Side-chain replacements in a nanobody designed against a Burkholderiaceae calcium-binding protein

The target was a calcium-binding protein from Burkholderiaceae.

Target sequence: MEEQLSLPFKACVRKTMASSPLPAGEQVSVTALAHGDLCRVGIFVWARWGERDVVAPLAQLVPVASNKPTRVVVADWHYWYDQNYAF

Starting nanobody, numbered sequentially along the chain: EVQLQASGGGLVQAGGSLRLSCAASGSIRSFAASAWYRQSPGKERELVAKSFGGTTYYADSVKGRFTISNDAAKNTVDLQMNSLKPEDTAVYYCNAFLIRDGGSGYTLSYVWGQGTQVTVSS

This is the structural model for those sequences.
Amino acid sequence: MEEQLSLPFKACVRKTMASSPLPAGEQVSVTALAHGDLCRVGIFVWARWGERDVVAPLAQLVPVASNKPTRVVVADWHYWYDQNYAF
Amino acid sequence: EVQLQASGGGLVQAGGSLRLSCAASGSIRSFAASAWYRQSPGKERELVAKSFGGTTYYADSVKGRFTISNDAAKNTVDLQMNSLKPEDTAVYYCNAFLIRDGGSGYTLSYVWGQGTQVTVSS
């Protein structure tokens, strides 16, 4: 069985993180996975934040109004991330 | 569509070894995270081992006996099982977060493999 992340999707920033300029509570549009070198220690994405494009960890973002496969994949990634890394 | 196919299960005597392999179909860019679970009849599925960000985790019942590894070049997640016990008898399942080149950009999938039976006799 496969659940695939569907891009783009809207997301809310759930907390601040040192690896990202995004403040908690902001809404962004996740547009793409970041380049493979950034995925070495986790999953990073390109996010549209107002008129800026920024790179942020997928673990920072909670999908809003997205399809079920996207919600499931991101929720499972949060679980794996939170069990292995502190913010 | 990507699939994971588990293999390497079988019947083995206690004290023996098996190596399970879980192959991803097609080319993958990387395994962002991977794990092996097992399920015995009448019990809930339990985590056996996982690999995440270069860190590995093992259930207490298998520490020192099992080793998880993954190889994006081979498209596999492997579980080396040594010093097997009858209590290790179960169907073993792999899963992973896979990053693949999807033509117009990278894709992310969370995929479960079909199980492989491991039976350890006394």
């Amino acid at each position: 069985m496969e659940e695939q992340l569907s891009l783009p999707f809207k997301a809310c920033v759930r907390k601040t993180m040192a690896s990202s300029p995004l403040p908690a509570g902001e809404q962004v549009s996740v547009t793409a996975l970041a380049h493979g070198d950034l995925c070495r220690v986790g999953i990073f994405v390109w996010a549209r934040w107002g008129e800026r494009d920024v790179v942020a960890p997928l673990a920072q973002l909670v999908p809003v109004a997205s399809n079920k496969p996207t919600r499931v994949v991101v929720a499972d990634w949060h679980y794996w991330y939170d069990q292995n890394y502190a913010f | 569509e990507v699939q994971l196919q588990a293999s390497g299960g079988g019947l083995v005597q206690a004290g023996g070894s098996l190596r399970l392999s879980c192959a991803a179909s097609g080319s993958i860019r990387s395994f962002a995270a991977s794990a092996w679970y097992r399920q015995s009849p009448g019990k809930e599925r339990e985590l056996v081992a996982k690999s995440f960000g270069g860190t590995t985790y093992y259930a207490d019942s298998v520490k020192g006996r099992f080793t998880i590894s993954n190889d994006a070049a081979k498209n596999t997640v492997d579980l080396q099982m040594n010093s097997l016990k009858p209590e290790d008898t179960a169907v073993y399942y792999c899963n992973a977060f896979l990053i693949r080149d999807g033509g117009s950009g990278y894709t992310l999938s969370y995929v479960w493999g079909q199980g492989t039976q491991v039976t350890v006799s006394s």

All structures and outcomes described here came from computation, and none was measured experimentally.

The first candidate, p.Phe97Met in the binder's CDR3, was predicted to diminish binding. Phe97 had rested against target Asp76, Trp77 and Trp80. Methionine reached target Val73 but lost Trp80, suggesting that a flexible chain covered this helical surface less well than a flat ring.

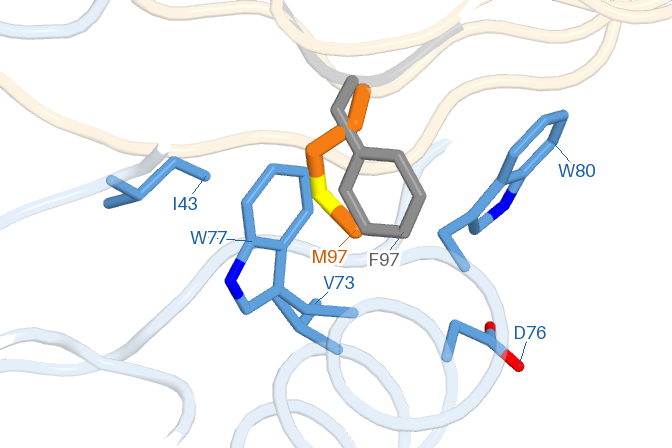
The p.Phe97Met site near target Asp76, Trp77 and Trp80, with the old side chain gray, the new one orange and target residues blue. In every panel, a dashed line is a polar contact in that particular model; the description keeps to bonds found in a majority of the models.

At the same position, p.Phe97Leu was computed to be unfavorable. Leucine retained only target Trp77, and binder Val2 and Ala32 also lost contacts. Neither aliphatic replacement reached target Trp80, so hydrophobicity alone seemed insufficient, and Phe97 was kept.

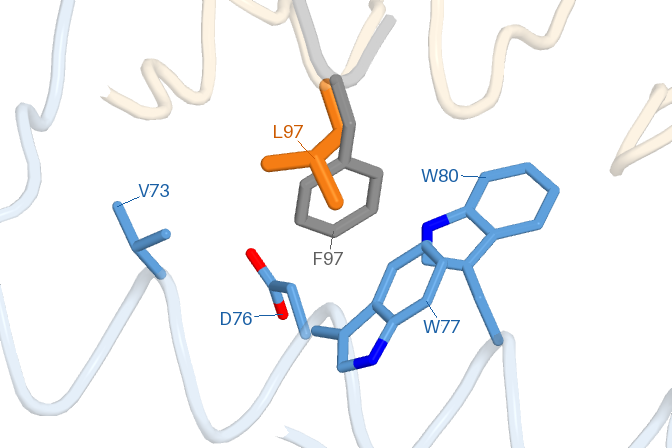
The p.Phe97Leu site with target Val73, Asp76, Trp77 and Trp80.

The candidate carrying p.Leu108Tyr in CDR3 was expected to be a much weaker binder. Leu108 had formed a backbone hydrogen bond with target Leu5 while nestling among target Leu5, Leu33, Ile43 and Val73. With tyrosine, the complex could not be modelled reliably. The larger, more polar ring may not have fitted this hydrophobic pocket.

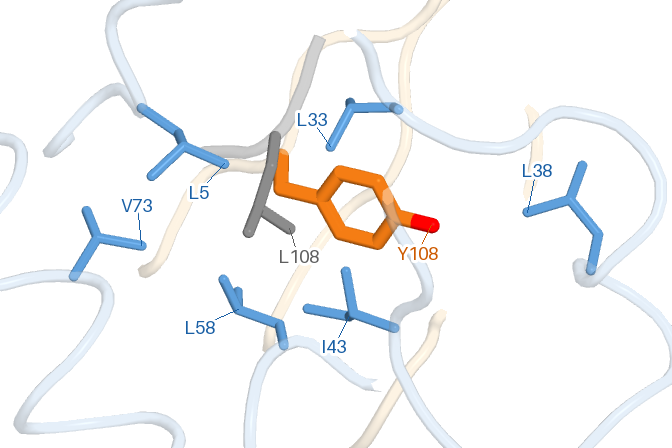
The p.Leu108Tyr site with target Leu5, Leu33, Ile43 and Val73.

The neighboring replacement, p.Ser109Thr, was predicted to diminish binding. Threonine still touched target Glu2 but lacked serine's hydrogen bond to it, and binder Val2 no longer lay against that glutamate. The added methyl group may have hindered placement of the hydroxyl.

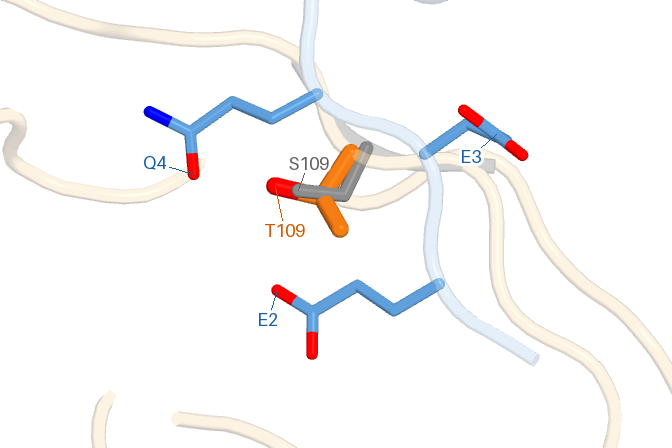
The p.Ser109Thr site with target Glu2, Glu3 and Gln4.

In CDR1, p.Ala32Arg was computed to be roughly neutral. Alanine's contacts with target Ile43 and Trp77 gave way to hydrogen bonds with the backbone of target Cys39 and Gly42. Elsewhere, binder Phe52 gained target Val41 but lost Tyr81. Gains and losses apparently balanced, and the starting design remained the incumbent.

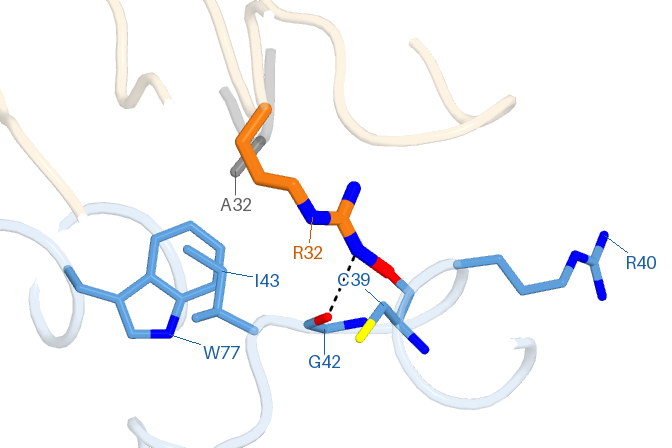
The p.Ala32Arg site with target Cys39, Gly42, Ile43 and Trp77.

The CDR3 replacement p.Leu98Ile was predicted to boost binding, and this candidate became the incumbent. Neither leucine nor isoleucine made a lasting contact with the target, so the contacts did not explain the gain. A beta-branched residue might have steadied the backbone beside binder Phe97.

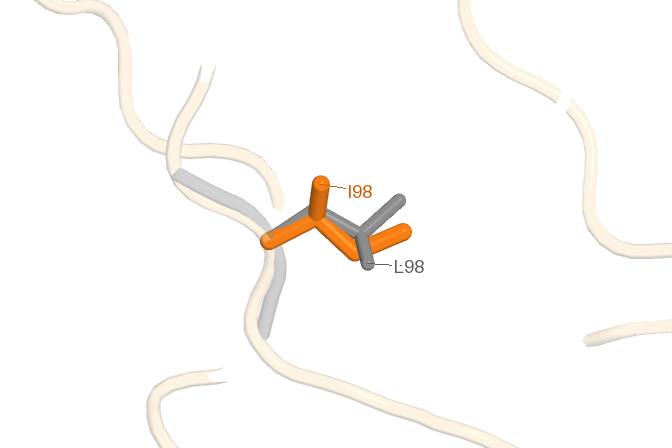
The p.Leu98Ile site, with no target residue near enough to be drawn.

Further along CDR3, p.Tyr110Trp was computed to be strongly unfavorable. Tyr110 had lain against target Asp76 and paired its backbone with target Glu3. With tryptophan the binder shifted, and residue 110 instead paired with target Met1 and touched Trp80. Binder Ala35 and Phe97 both lost target Trp80, suggesting that the bulky indole had displaced them.

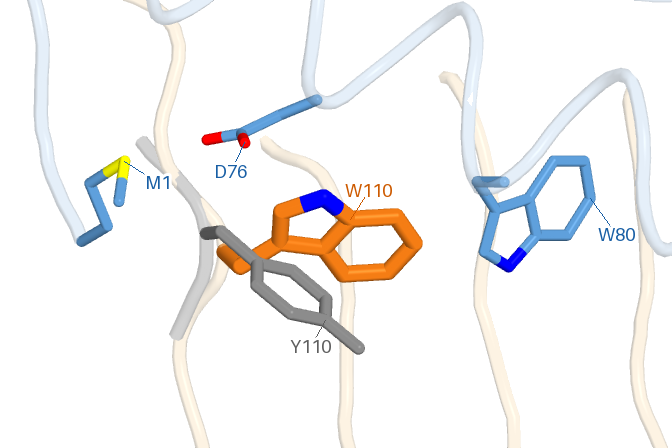
The p.Tyr110Trp site with target Met1, Asp76 and Trp80, the old binder superimposed on the new pose.

With p.Tyr110Phe, the candidate was expected to be a weaker binder than the incumbent. Phenylalanine preserved both the backbone bond to target Glu3 and the contact with Asp76, while binder Ile99 gained target Gly36. Removing the hydroxyl thus carried a cost that the contacts left unexplained.

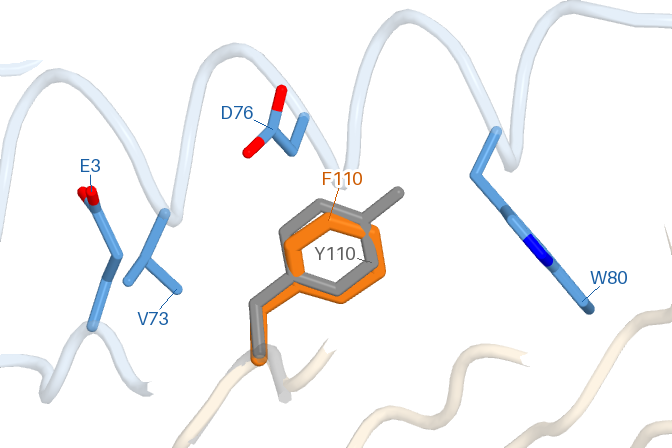
The p.Tyr110Phe site with target Glu3, Val73, Asp76 and Trp80.

In CDR2, p.Ser51Asp was computed to be favorable and was carried forward alongside Ile98. Both serine and aspartate only grazed target Trp80, but a hydrogen bond appeared between that tryptophan and binder Tyr110. The benefit was therefore probably indirect.

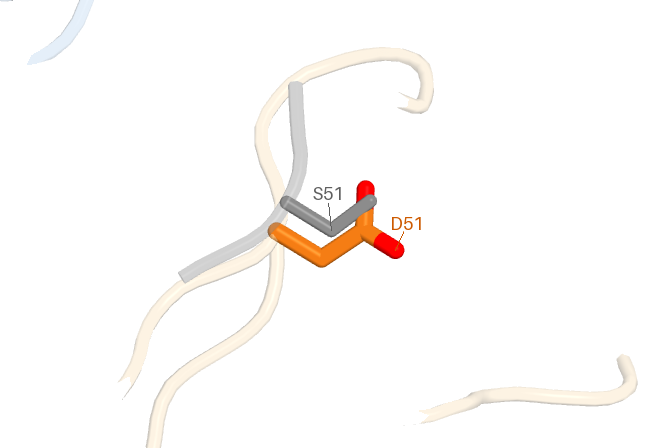
The p.Ser51Asp site, with no target residue near enough to be drawn.

The CDR1 replacement p.Ser34Met was predicted to diminish binding. Methionine, like serine, made only marginal contact with target Trp80. Binder Ile99 and Thr107 gained contacts, but binder Tyr106 lost target His35, and the new hydrogen bond from Tyr110 to target Trp80 disappeared. The longer side chain may have disturbed the seating of CDR3.

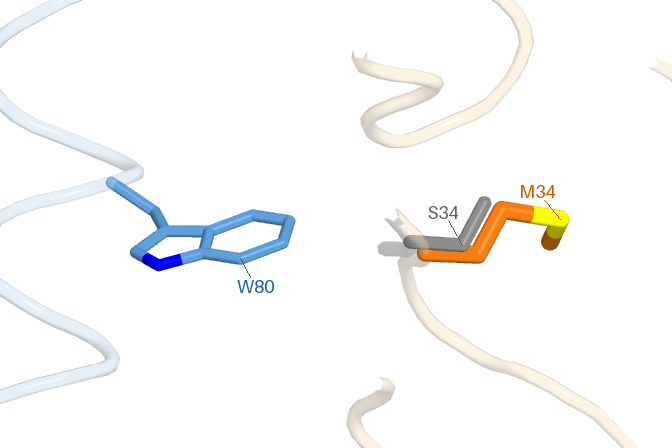
The p.Ser34Met site with target Trp80.

Back in CDR3, p.Ser109Asp was computed to be unfavorable. Aspartate gained a hydrogen bond to target Gln4, but gave up the one to target Glu2 and brought a negative charge close to that glutamate. Threonine had lost the same bond, which pointed to its importance, and here repulsion probably added to the cost.

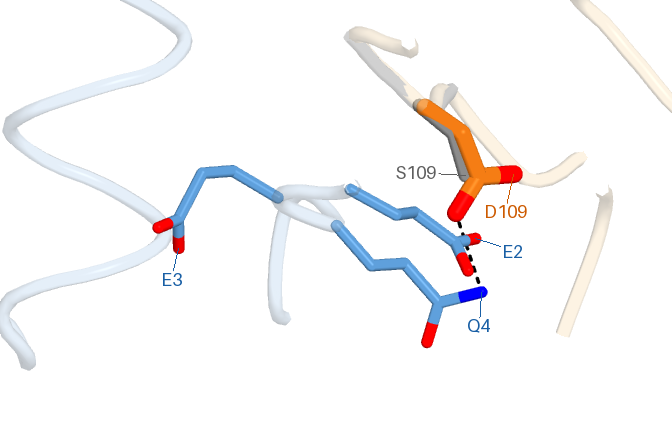
The p.Ser109Asp site with target Glu2, Glu3 and Gln4.

The candidate bearing p.Tyr110Ser was expected to be a stronger binder and became the incumbent. Serine kept the backbone pairing with target Glu3, fitted against target Val73 and Asp76, and formed a hydrogen bond with Asp76 in place of tyrosine's bond with Trp80. Target Trp80 now bonded to the backbone of binder Ser34, and binder Glu1 exchanged a like-charge approach to target Glu2 for a hydrogen bond to its backbone. Although binder Ala32 lost its contacts, a small hydroxyl-bearing residue apparently let the surfaces settle together better.

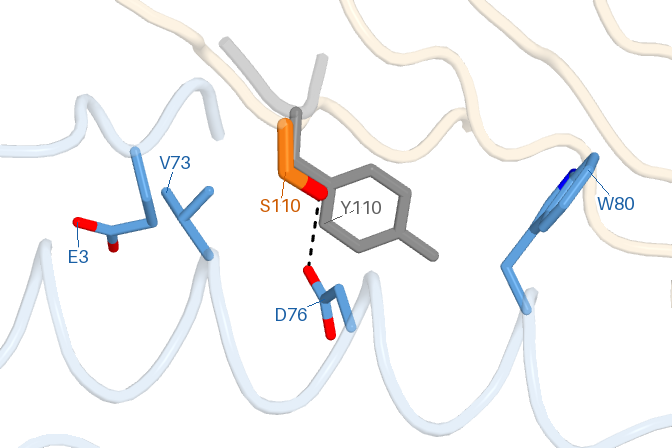
The p.Tyr110Ser site with target Glu3, Val73, Asp76 and Trp80.

In CDR2, p.Lys50His was predicted to diminish binding sharply. In the incumbent, Lys50 lay against target Trp80 and Phe87 and donated hydrogen bonds to the backbone of target Trp80, Tyr81 and Gln83. Histidine still touched Trp80 and bonded to target Asn84, but lost the backbone network. It probably lacked the reach and positive charge that suited lysine to the carbonyls at the end of this helix.

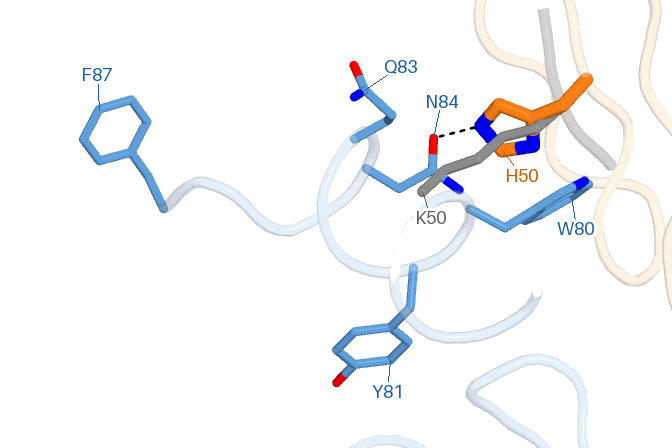
The p.Lys50His site with target Trp80, Tyr81, Gln83, Asn84 and Phe87.

Also in CDR2, p.Tyr57Phe left predicted binding essentially unchanged and was not adopted. The ring traded target Phe87 for target Val41, one hydrophobic partner for another, which suggested that the hydroxyl contributed little.

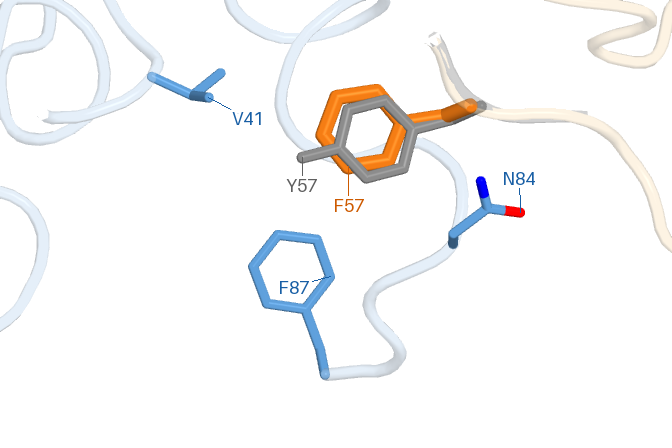
The p.Tyr57Phe site with target Val41, Asn84 and Phe87.

The CDR3 replacement p.Ser110Asn was computed to be unfavorable. Asparagine kept the hydrogen bonds to target Glu3 and Asp76 but lost serine's close fit against Val73 and Asp76. The bonds from binder Glu1 and Ser34 that had arrived with serine also vanished. Bonding to the aspartate seemed insufficient without the compact shape.

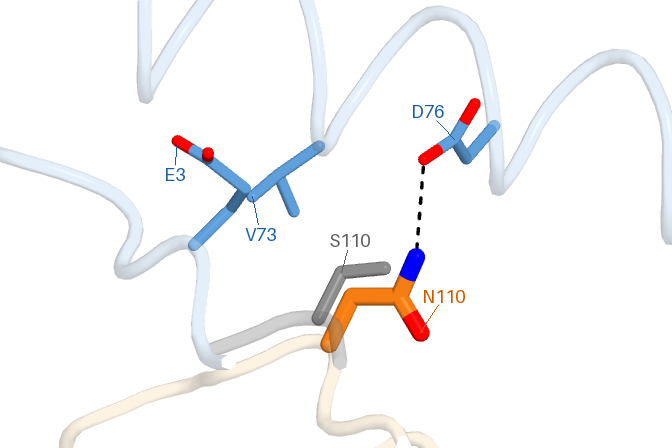
The p.Ser110Asn site with target Glu3, Val73 and Asp76.

The candidate with p.Ile99Lys in CDR3 was expected to bind about as well as the incumbent, which was retained. Both residues merely brushed target Leu33, consistent with a peripheral position that could accommodate a charge.

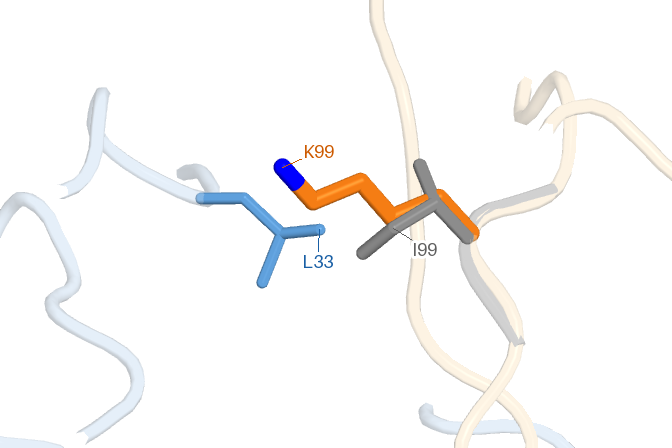
The p.Ile99Lys site with target Leu33.

The best design overall combined p.Leu98Ile, p.Ser51Asp and p.Tyr110Ser. It was expected to be a much stronger binder than the starting nanobody, and its interface was modelled with confidence.

Final sequence: EVQLQASGGGLVQAGGSLRLSCAASGSIRSFAASAWYRQSPGKERELVAKDFGGTTYYADSVKGRFTISNDAAKNTVDLQMNSLKPEDTAVYYCNAFIIRDGGSGYTLSSVWGQGTQVTVSS

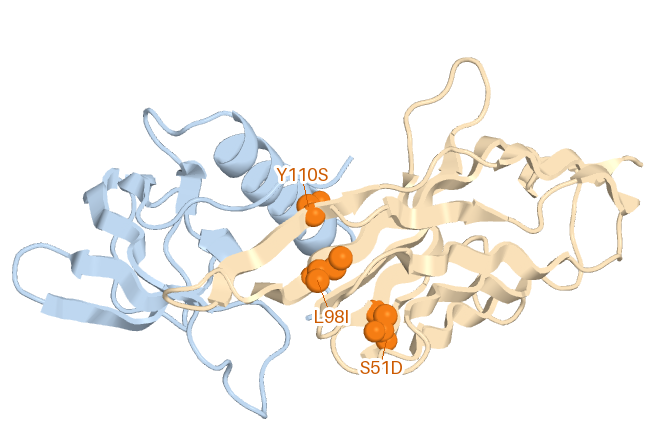
The final complex, with the target pale blue, the binder pale orange and the side chains that differ from the start as orange spheres.

Taken together, the predictions favored a binder that engaged both the target's N-terminal segment and its helix bearing Asp76, Trp77 and Trp80. Along the N-terminal segment, binder residues 108 and 110 supplied backbone pairing. The preferred side chains were leucine at 108 for the hydrophobic pocket, serine at 109 to bond with target Glu2, and serine at 110 to fit against and bond with target Asp76. On the helix, the predictions favored an aromatic ring at binder position 97 and a long, positively charged lysine at 50. Binder Ile98 and Asp51 appeared to help indirectly, while positions 32, 57 and 99 each tolerated the one replacement tried. The changes most to be avoided were tyrosine at 108, tryptophan at 110 and histidine at 50. Smaller predicted penalties followed aliphatic residues at 97, methionine at 34, phenylalanine or asparagine at 110, and a branched or acidic side chain at 109.